Mutating an antibody Fv against the molybdopterin synthase sulfur carrier subunit

A helical histidine marked the site on this target, the eukaryotic molybdopterin synthase sulfur carrier subunit, and both VH and VL of the starting antibody touched it. All structures and binding effects here were predicted by a model and are not experimental findings.

Target: MRIKVLFFAKSREVAGLSEQVFELADGGNTEDLLHQIISAHPGLENVMKSCVFAVNQEYVRPCDKEPLKEGDEVAIIPPLSGG

Starting Fv: VH: EVKLEESGGGLVQPGGSMKLSCAASGFSIKYNPMDWVRQSPEKGLEWVAEIQDQENGYAIHYAESVKGRFTVSRDDSKSSVYLQMNSLRAEDTGIYYCSGYGLQYWGQGTLVTVSA VL: QVVLTQSPGIMSASPGEKVTITCSASSSVDAIYWFQQKPGTSPKLWIYSTFRLISGVPARFRGSGSGTSYSLTISRMEAEDAATYYCQQRSDGTKTFGGGTKLEIK

Predicted complex (target, then binder):
Amino acid sequence: MRIKVLFFAKSREVAGLSEQVFELADGGNTEDLLHQIISAHPGLENVMKSCVFAVNQEYVRPCDKEPLKEGDEVAIIPPLSGG
Amino acid sequence: EVKLEESGGGLVQPGGSMKLSCAASGFSIKYNPMDWVRQSPEKGLEWVAEIQDQENGYAIHYAESVKGRFTVSRDDSKSSVYLQMNSLRAEDTGIYYCSGYGLQYWGQGTLVTVSA
Amino acid sequence: QVVLTQSPGIMSASPGEKVTITCSASSSVDAIYWFQQKPGTSPKLWIYSTFRLISGVPARFRGSGSGTSYSLTISRMEAEDAATYYCQQRSDGTKTFGGGTKLEIK
């Protein structure tokens, strides 16, 4: 199944992209997606520790193992970083 | 049902060349980084090379021990990854694995022996 | 260049025993990945991003650590856990493995 990931703020700066398509095995969840994001962008390892996902505009934590489906959009929502 | 199958291993003399192939089935490699990892009794597991997907510009990284001698490539239309190995040395001997999905899927490996 | 040192190199454990395998990095890394390998088979990714279990990995496994000091713990050893375990870092543009820890069942 194909998942579209949207990168914002720090995650966008580190990834160097505003969006990316990931392919998960059927039955994949938000924790599987986190693994693929970090595998594609090792520089996100620390950034992703404090991020939440917005799956179709609903906030979830990757550890909630929220099921994903074909065509889902997942936004990476980092905390606001003050300087 | 995800399968990675390496081929092209065998015996080669020091200074020789060899090309390994990896065929993927049961998933599309198009959106996935792909890696080569080797294993020997002396060194255990040793990462060799990574080639990223198209959305990451097909970026390539090599282990220092192989840089300048090995070339990784991919052909997404054939679901295949390749490792061209030149100027082979005895220390390159080992089982070579193809791996995908951030090192989650592994083939069974192909043996490369570099010996006079 | 980050070097990973695993300890011990070989150990034995009885069923039900708590097992701890360590991985020390020569400089700070962002995370450690763990692989399990049984004789005659390919390695399996077991734990990613320090503490996150791959789907299907038994809950008795735990990863922990930060900076230069990381560990894999099995709360209660089972016979099927006998394998070689490798740690790996991905923080410096390479994917360096540790030397491995062979875990045997008594």

Numbering runs sequentially along each chain. VH covered the target strand around Val21 and Glu23 and reached the histidine, His35, while VL lay against target Glu31, Leu34, His35 and Glu45. Each step mutated the best design so far, called the reference.

Step 1. With serine in place of VH Glu55, predicted affinity climbed. In CDR-H2, the glutamate had rested on target Gln20 and hydrogen-bonded to the Val21 backbone. Serine kept only the Gln20 contact, so shedding a negative charge near an acidic strand may have outweighed the lost bond. The variant became the reference.

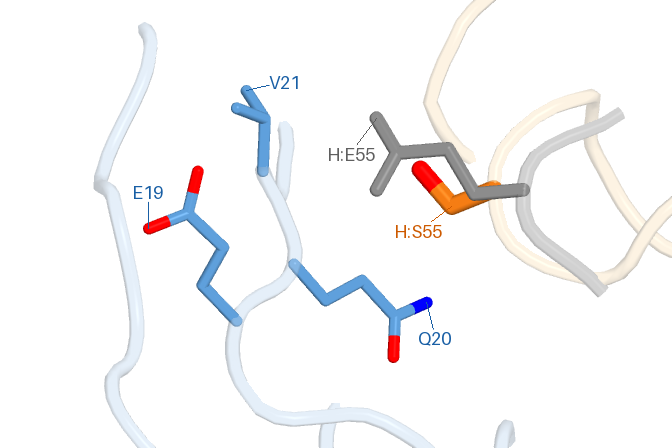
Serine (orange) in place of VH Glu55 (gray), with target Glu19, Gln20 and Val21 in blue. Dashes in these pictures mark polar contacts in a single prediction; the text goes by what most predictions agree on, which may be fewer bonds.

Step 2. Arginine in place of VH Ser28, with threonine in place of VL Asp30, was judged detrimental to predicted binding. In CDR-H1, the serine had grazed target Glu23; arginine lay against it but brought positive charge close to target Arg2. In CDR-L1, threonine lost the aspartate's hydrogen bonds to target Asn46 and Lys49. Either change could have been costly, and neither was kept.

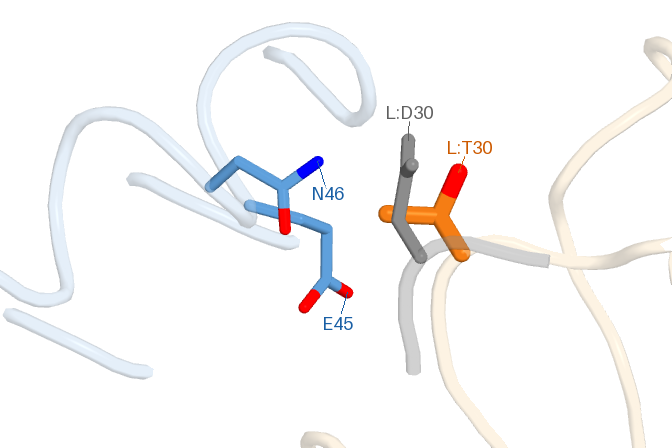
Threonine in place of VL Asp30, beside target Glu45 and Asn46.

Step 3. With leucine in place of VH Tyr31 and threonine in place of VH Gln104, modelled binding deteriorated. The CDR-H1 tyrosine had covered target Arg2, Val21, Phe22 and Glu23, and the CDR-H3 glutamine had hydrogen-bonded to His35. Smaller side chains might have fallen short at either spot, but the variant could not be placed reliably. The reference stood.

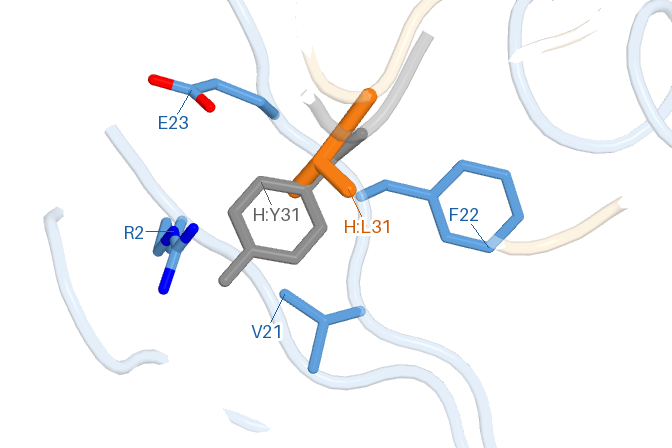
Leucine in place of VH Tyr31, with target Arg2, Val21, Phe22 and Glu23.

Step 4. The model indicated that arginine in place of VH Asn32, with histidine in place of VL Tyr33, greatly weakened the interface. The asparagine had hydrogen-bonded to the backbone of target Glu23, and the tyrosine had both leaned on and bonded to target Glu45. Arginine may have been too long, or histidine too short, though no dependable pose emerged to tell. Both were dropped.

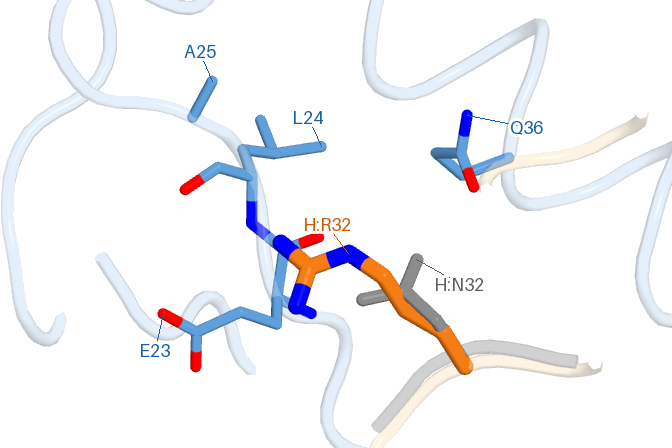
Arginine in place of VH Asn32, overlaid on the earlier pose near target Glu23, Leu24, Ala25 and Gln36.

Step 5. In the variant with glutamine in place of VH Pro33, the predicted interaction was strengthened. Proline had made no lasting contact and had no hydrogen bond donor to offer. Glutamine reached target Ser39 and bonded to its backbone, while VL Arg90 also gained a bond to that serine. These new polar contacts plausibly explained the gain, and the mutation was carried forward.

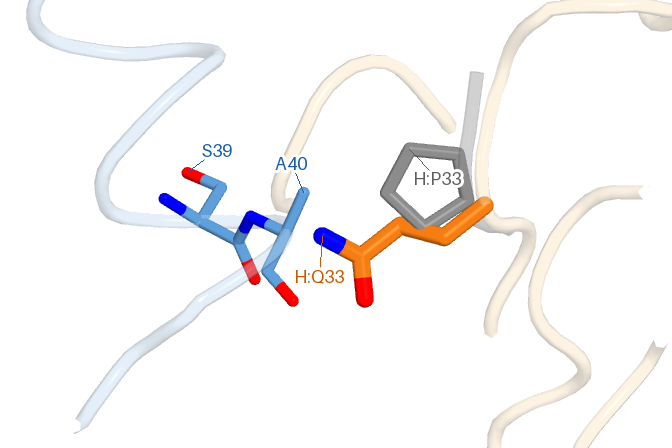
Glutamine in place of VH Pro33, beside target Ser39 and Ala40.

Step 6. Phenylalanine in place of VL Arg52, with proline in place of VL Ile54, was predicted to bind much more loosely than the reference. The arginine had lain against target Leu34, and the isoleucine had brushed His35. A rigid ring or a constrained backbone may have distorted CDR-L2, but the pose was too uncertain to say. Neither was retained.

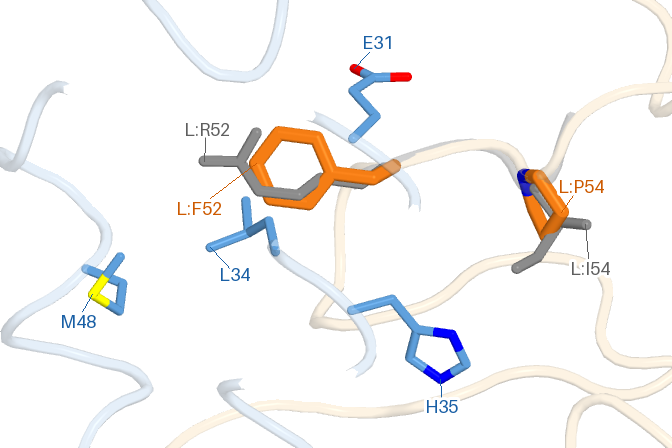
Phenylalanine and proline in place of VL Arg52 and Ile54, overlaid on the earlier pose near target Glu31, Leu34, His35 and Met48.

Step 7. With threonine in place of VH Ser28 and alanine in place of VH Tyr101, predicted affinity was roughly preserved. Threonine, like serine, only skimmed target Glu23. In CDR-H3, alanine gave up the tyrosine's bond to the Glu23 backbone and its packing on target Leu24 and Gln36, but kept the main-chain bond to Gln36. The ring thus seemed dispensable here, unless threonine masked its loss. The reference was unchanged.

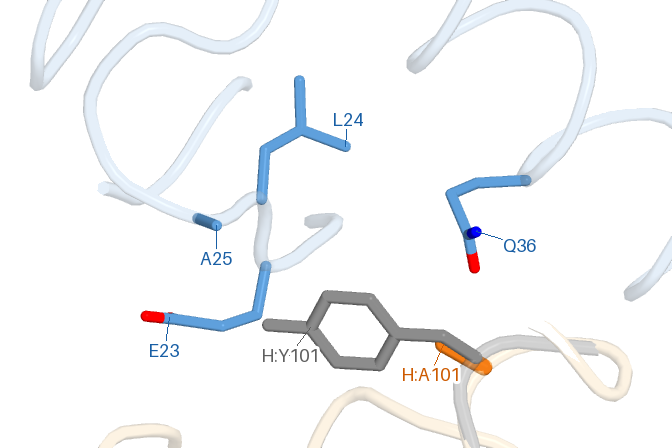
Alanine in place of VH Tyr101, with target Glu23, Leu24, Ala25 and Gln36.

Step 8. Threonine in place of VH Ser28, with leucine in place of VH Ile29, came out as beneficial in the model. Threonine now hydrogen-bonded to target Glu23 through both side chain and backbone, although VH Tyr31 lost touch with target Phe22. Neither residue at position 29 made steady contact. Since threonine had not formed these bonds in step 7, leucine may have helped position the loop. The pair entered the reference.

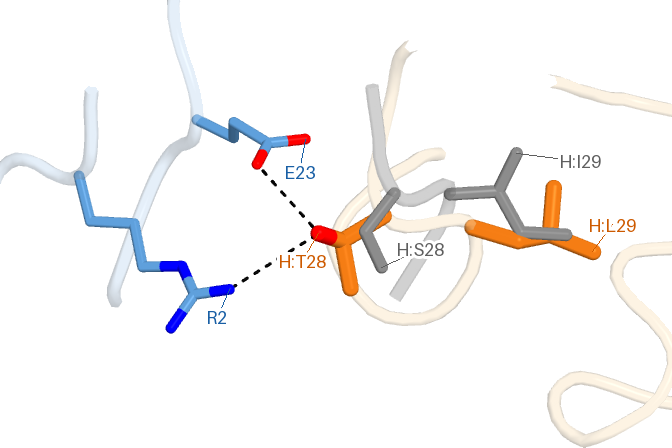
Threonine and leucine in place of VH Ser28 and Ile29, near target Arg2 and Glu23.

Step 9. With alanine in place of VH Tyr101 and aspartate in place of VL Ser91, computed binding deteriorated sharply. Alanine again lost the packing on target Gln36 and kept the main-chain bond. Neither residue at VL 91, in CDR-L3, engaged the target. Step 7 cast some suspicion on the aspartate, but the reference had since changed, and the contacts did not explain so large a fall. Both were discarded.

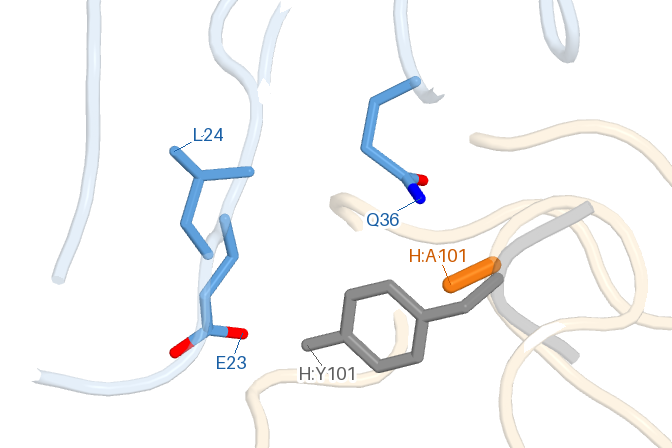
Alanine in place of VH Tyr101, with target Glu23, Leu24 and Gln36.

Step 10. According to the model, serine in place of VH Asp53, with phenylalanine in place of VH Tyr105, strengthened the interface. Before and after, these positions merely grazed target Gln20 and Ala25, respectively. Elsewhere, VH Asn56 gained hydrogen bonds to target Gln20 and the Ala40 backbone, and VH Tyr101 regained its bond to the Glu23 backbone. The benefit was probably indirect and could not be assigned to either mutation. Both were carried forward.

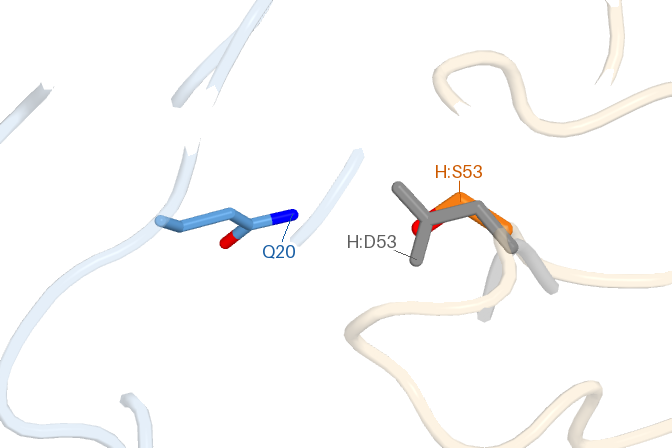
Serine in place of VH Asp53, near target Gln20.

Step 11. In the variant with phenylalanine in place of VH Tyr31, the predicted interaction was essentially preserved. Both rings covered target Arg2, Val21 and Glu23, suggesting that the hydroxyl added little. The reference kept tyrosine.

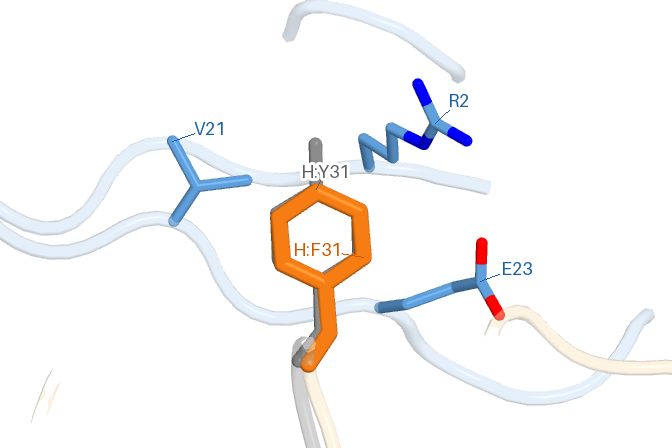
Phenylalanine in place of VH Tyr31, against target Arg2, Val21 and Glu23.

Step 12. Serine in place of VH Gly102, with glutamine in place of VL Tyr48, was expected to bind far more loosely. The glycine backbone had hydrogen-bonded to target His35, while the framework tyrosine had rested on His35 and Glu31 and bonded to the Glu31 backbone. Crowding in CDR-H3 or loss of the ring could have unseated this helix, but no trustworthy pose was obtained. The reference stood.

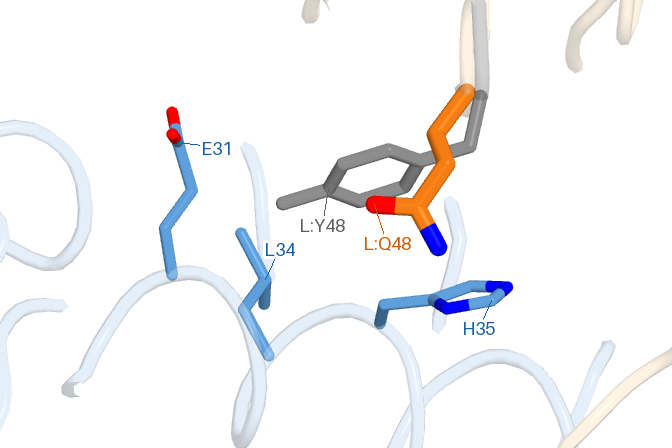
Glutamine in place of VL Tyr48, overlaid on the earlier pose near target Glu31, Leu34 and His35.

Step 13. With arginine in place of VH Thr28, predicted affinity slipped. Arginine formed salt bridges with target Glu23 and Glu70, but gave up threonine's hydrogen bonds and, as in step 2, approached target Arg2. Those costs apparently outweighed the salt bridges, and threonine stayed.

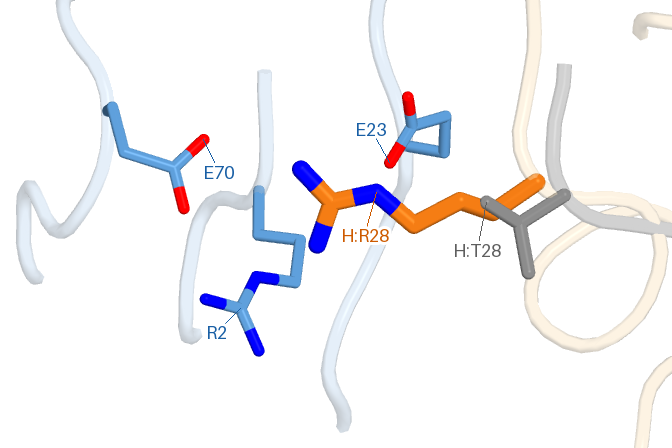
Arginine in place of VH Thr28, among target Arg2, Glu23 and Glu70.

Step 14. Arginine in place of VH Tyr31 was judged detrimental in the model. It still touched target Arg2 and Glu23 but lost Val21, and VH Tyr101 lost its bond to the Glu23 backbone. Repulsion from Arg2 and the missing flat ring were likely causes. The mutation was dropped.

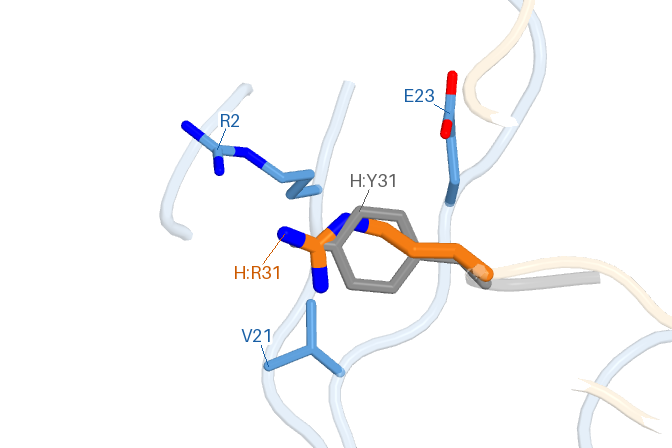
Arginine in place of VH Tyr31, with target Arg2, Val21 and Glu23.

Step 15. With glutamine in place of VH Ser55 and proline in place of VH Tyr101, modelled binding deteriorated greatly. Glutamine restored the bond to the target Val21 backbone, and VH Gln104 gained one to target Gln36. Proline still touched Gln36 but lost Glu23, Leu24 and the main-chain bond to Gln36 that alanine had kept. Proline lacks an amide hydrogen, making it the likelier cause, though it was not tested alone. Neither was kept.

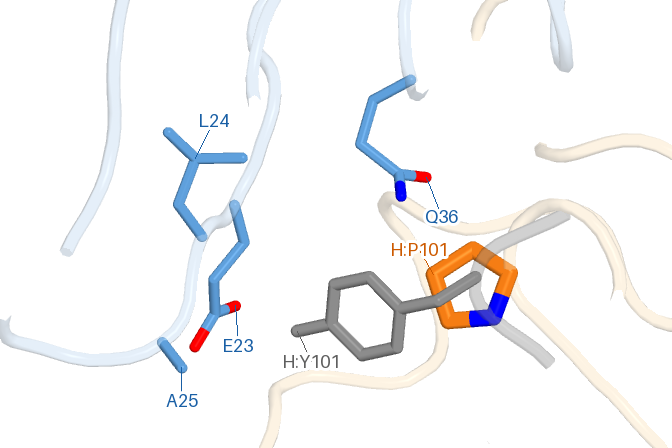
Proline in place of VH Tyr101, with target Glu23, Leu24, Ala25 and Gln36.

The best design was the reference from step 10, carrying VH Thr28, Leu29, Gln33, Ser53, Ser55 and Phe105 with VL unchanged. Its interface was confidently modelled, and its predicted binding was far better than that of the starting Fv.

Final Fv: VH: EVKLEESGGGLVQPGGSMKLSCAASGFTLKYNQMDWVRQSPEKGLEWVAEIQSQSNGYAIHYAESVKGRFTVSRDDSKSSVYLQMNSLRAEDTGIYYCSGYGLQFWGQGTLVTVSA VL: QVVLTQSPGIMSASPGEKVTITCSASSSVDAIYWFQQKPGTSPKLWIYSTFRLISGVPARFRGSGSGTSYSLTISRMEAEDAATYYCQQRSDGTKTFGGGTKLEIK

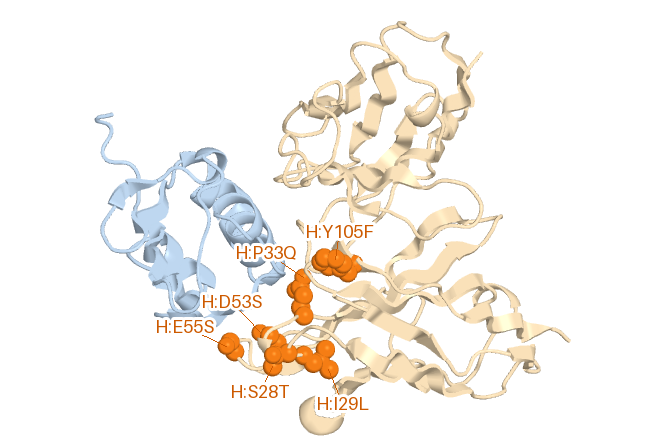
The final complex, with the target pale blue, the Fv pale orange and the mutated side chains as orange spheres.

Along the target strand, the predictions favored a small hydrogen-bonding residue at VH 28 for Glu23, together with leucine at VH 29, and an aromatic ring at VH 31 over Arg2 and Val21. They also favored neutral polar residues in CDR-H2, with Ser55 and Asn56 meeting target Gln20, and glutamine at VH 33 to reach target Ser39.

On the helices, the best design held target Gln36 and His35 through the backbone of VH Tyr101 and Gly102, Glu31 and His35 through VL Tyr48, Leu34 through VL Arg52, and Glu45 and Asn46 through VL Asp30, Tyr33 and Ser49. Those mutated were changed only in pairs, so their individual worth remained uncertain. The predictions argued against arginine near target Arg2 and, more tentatively, against proline at VH 101 or aspartate at VL 91.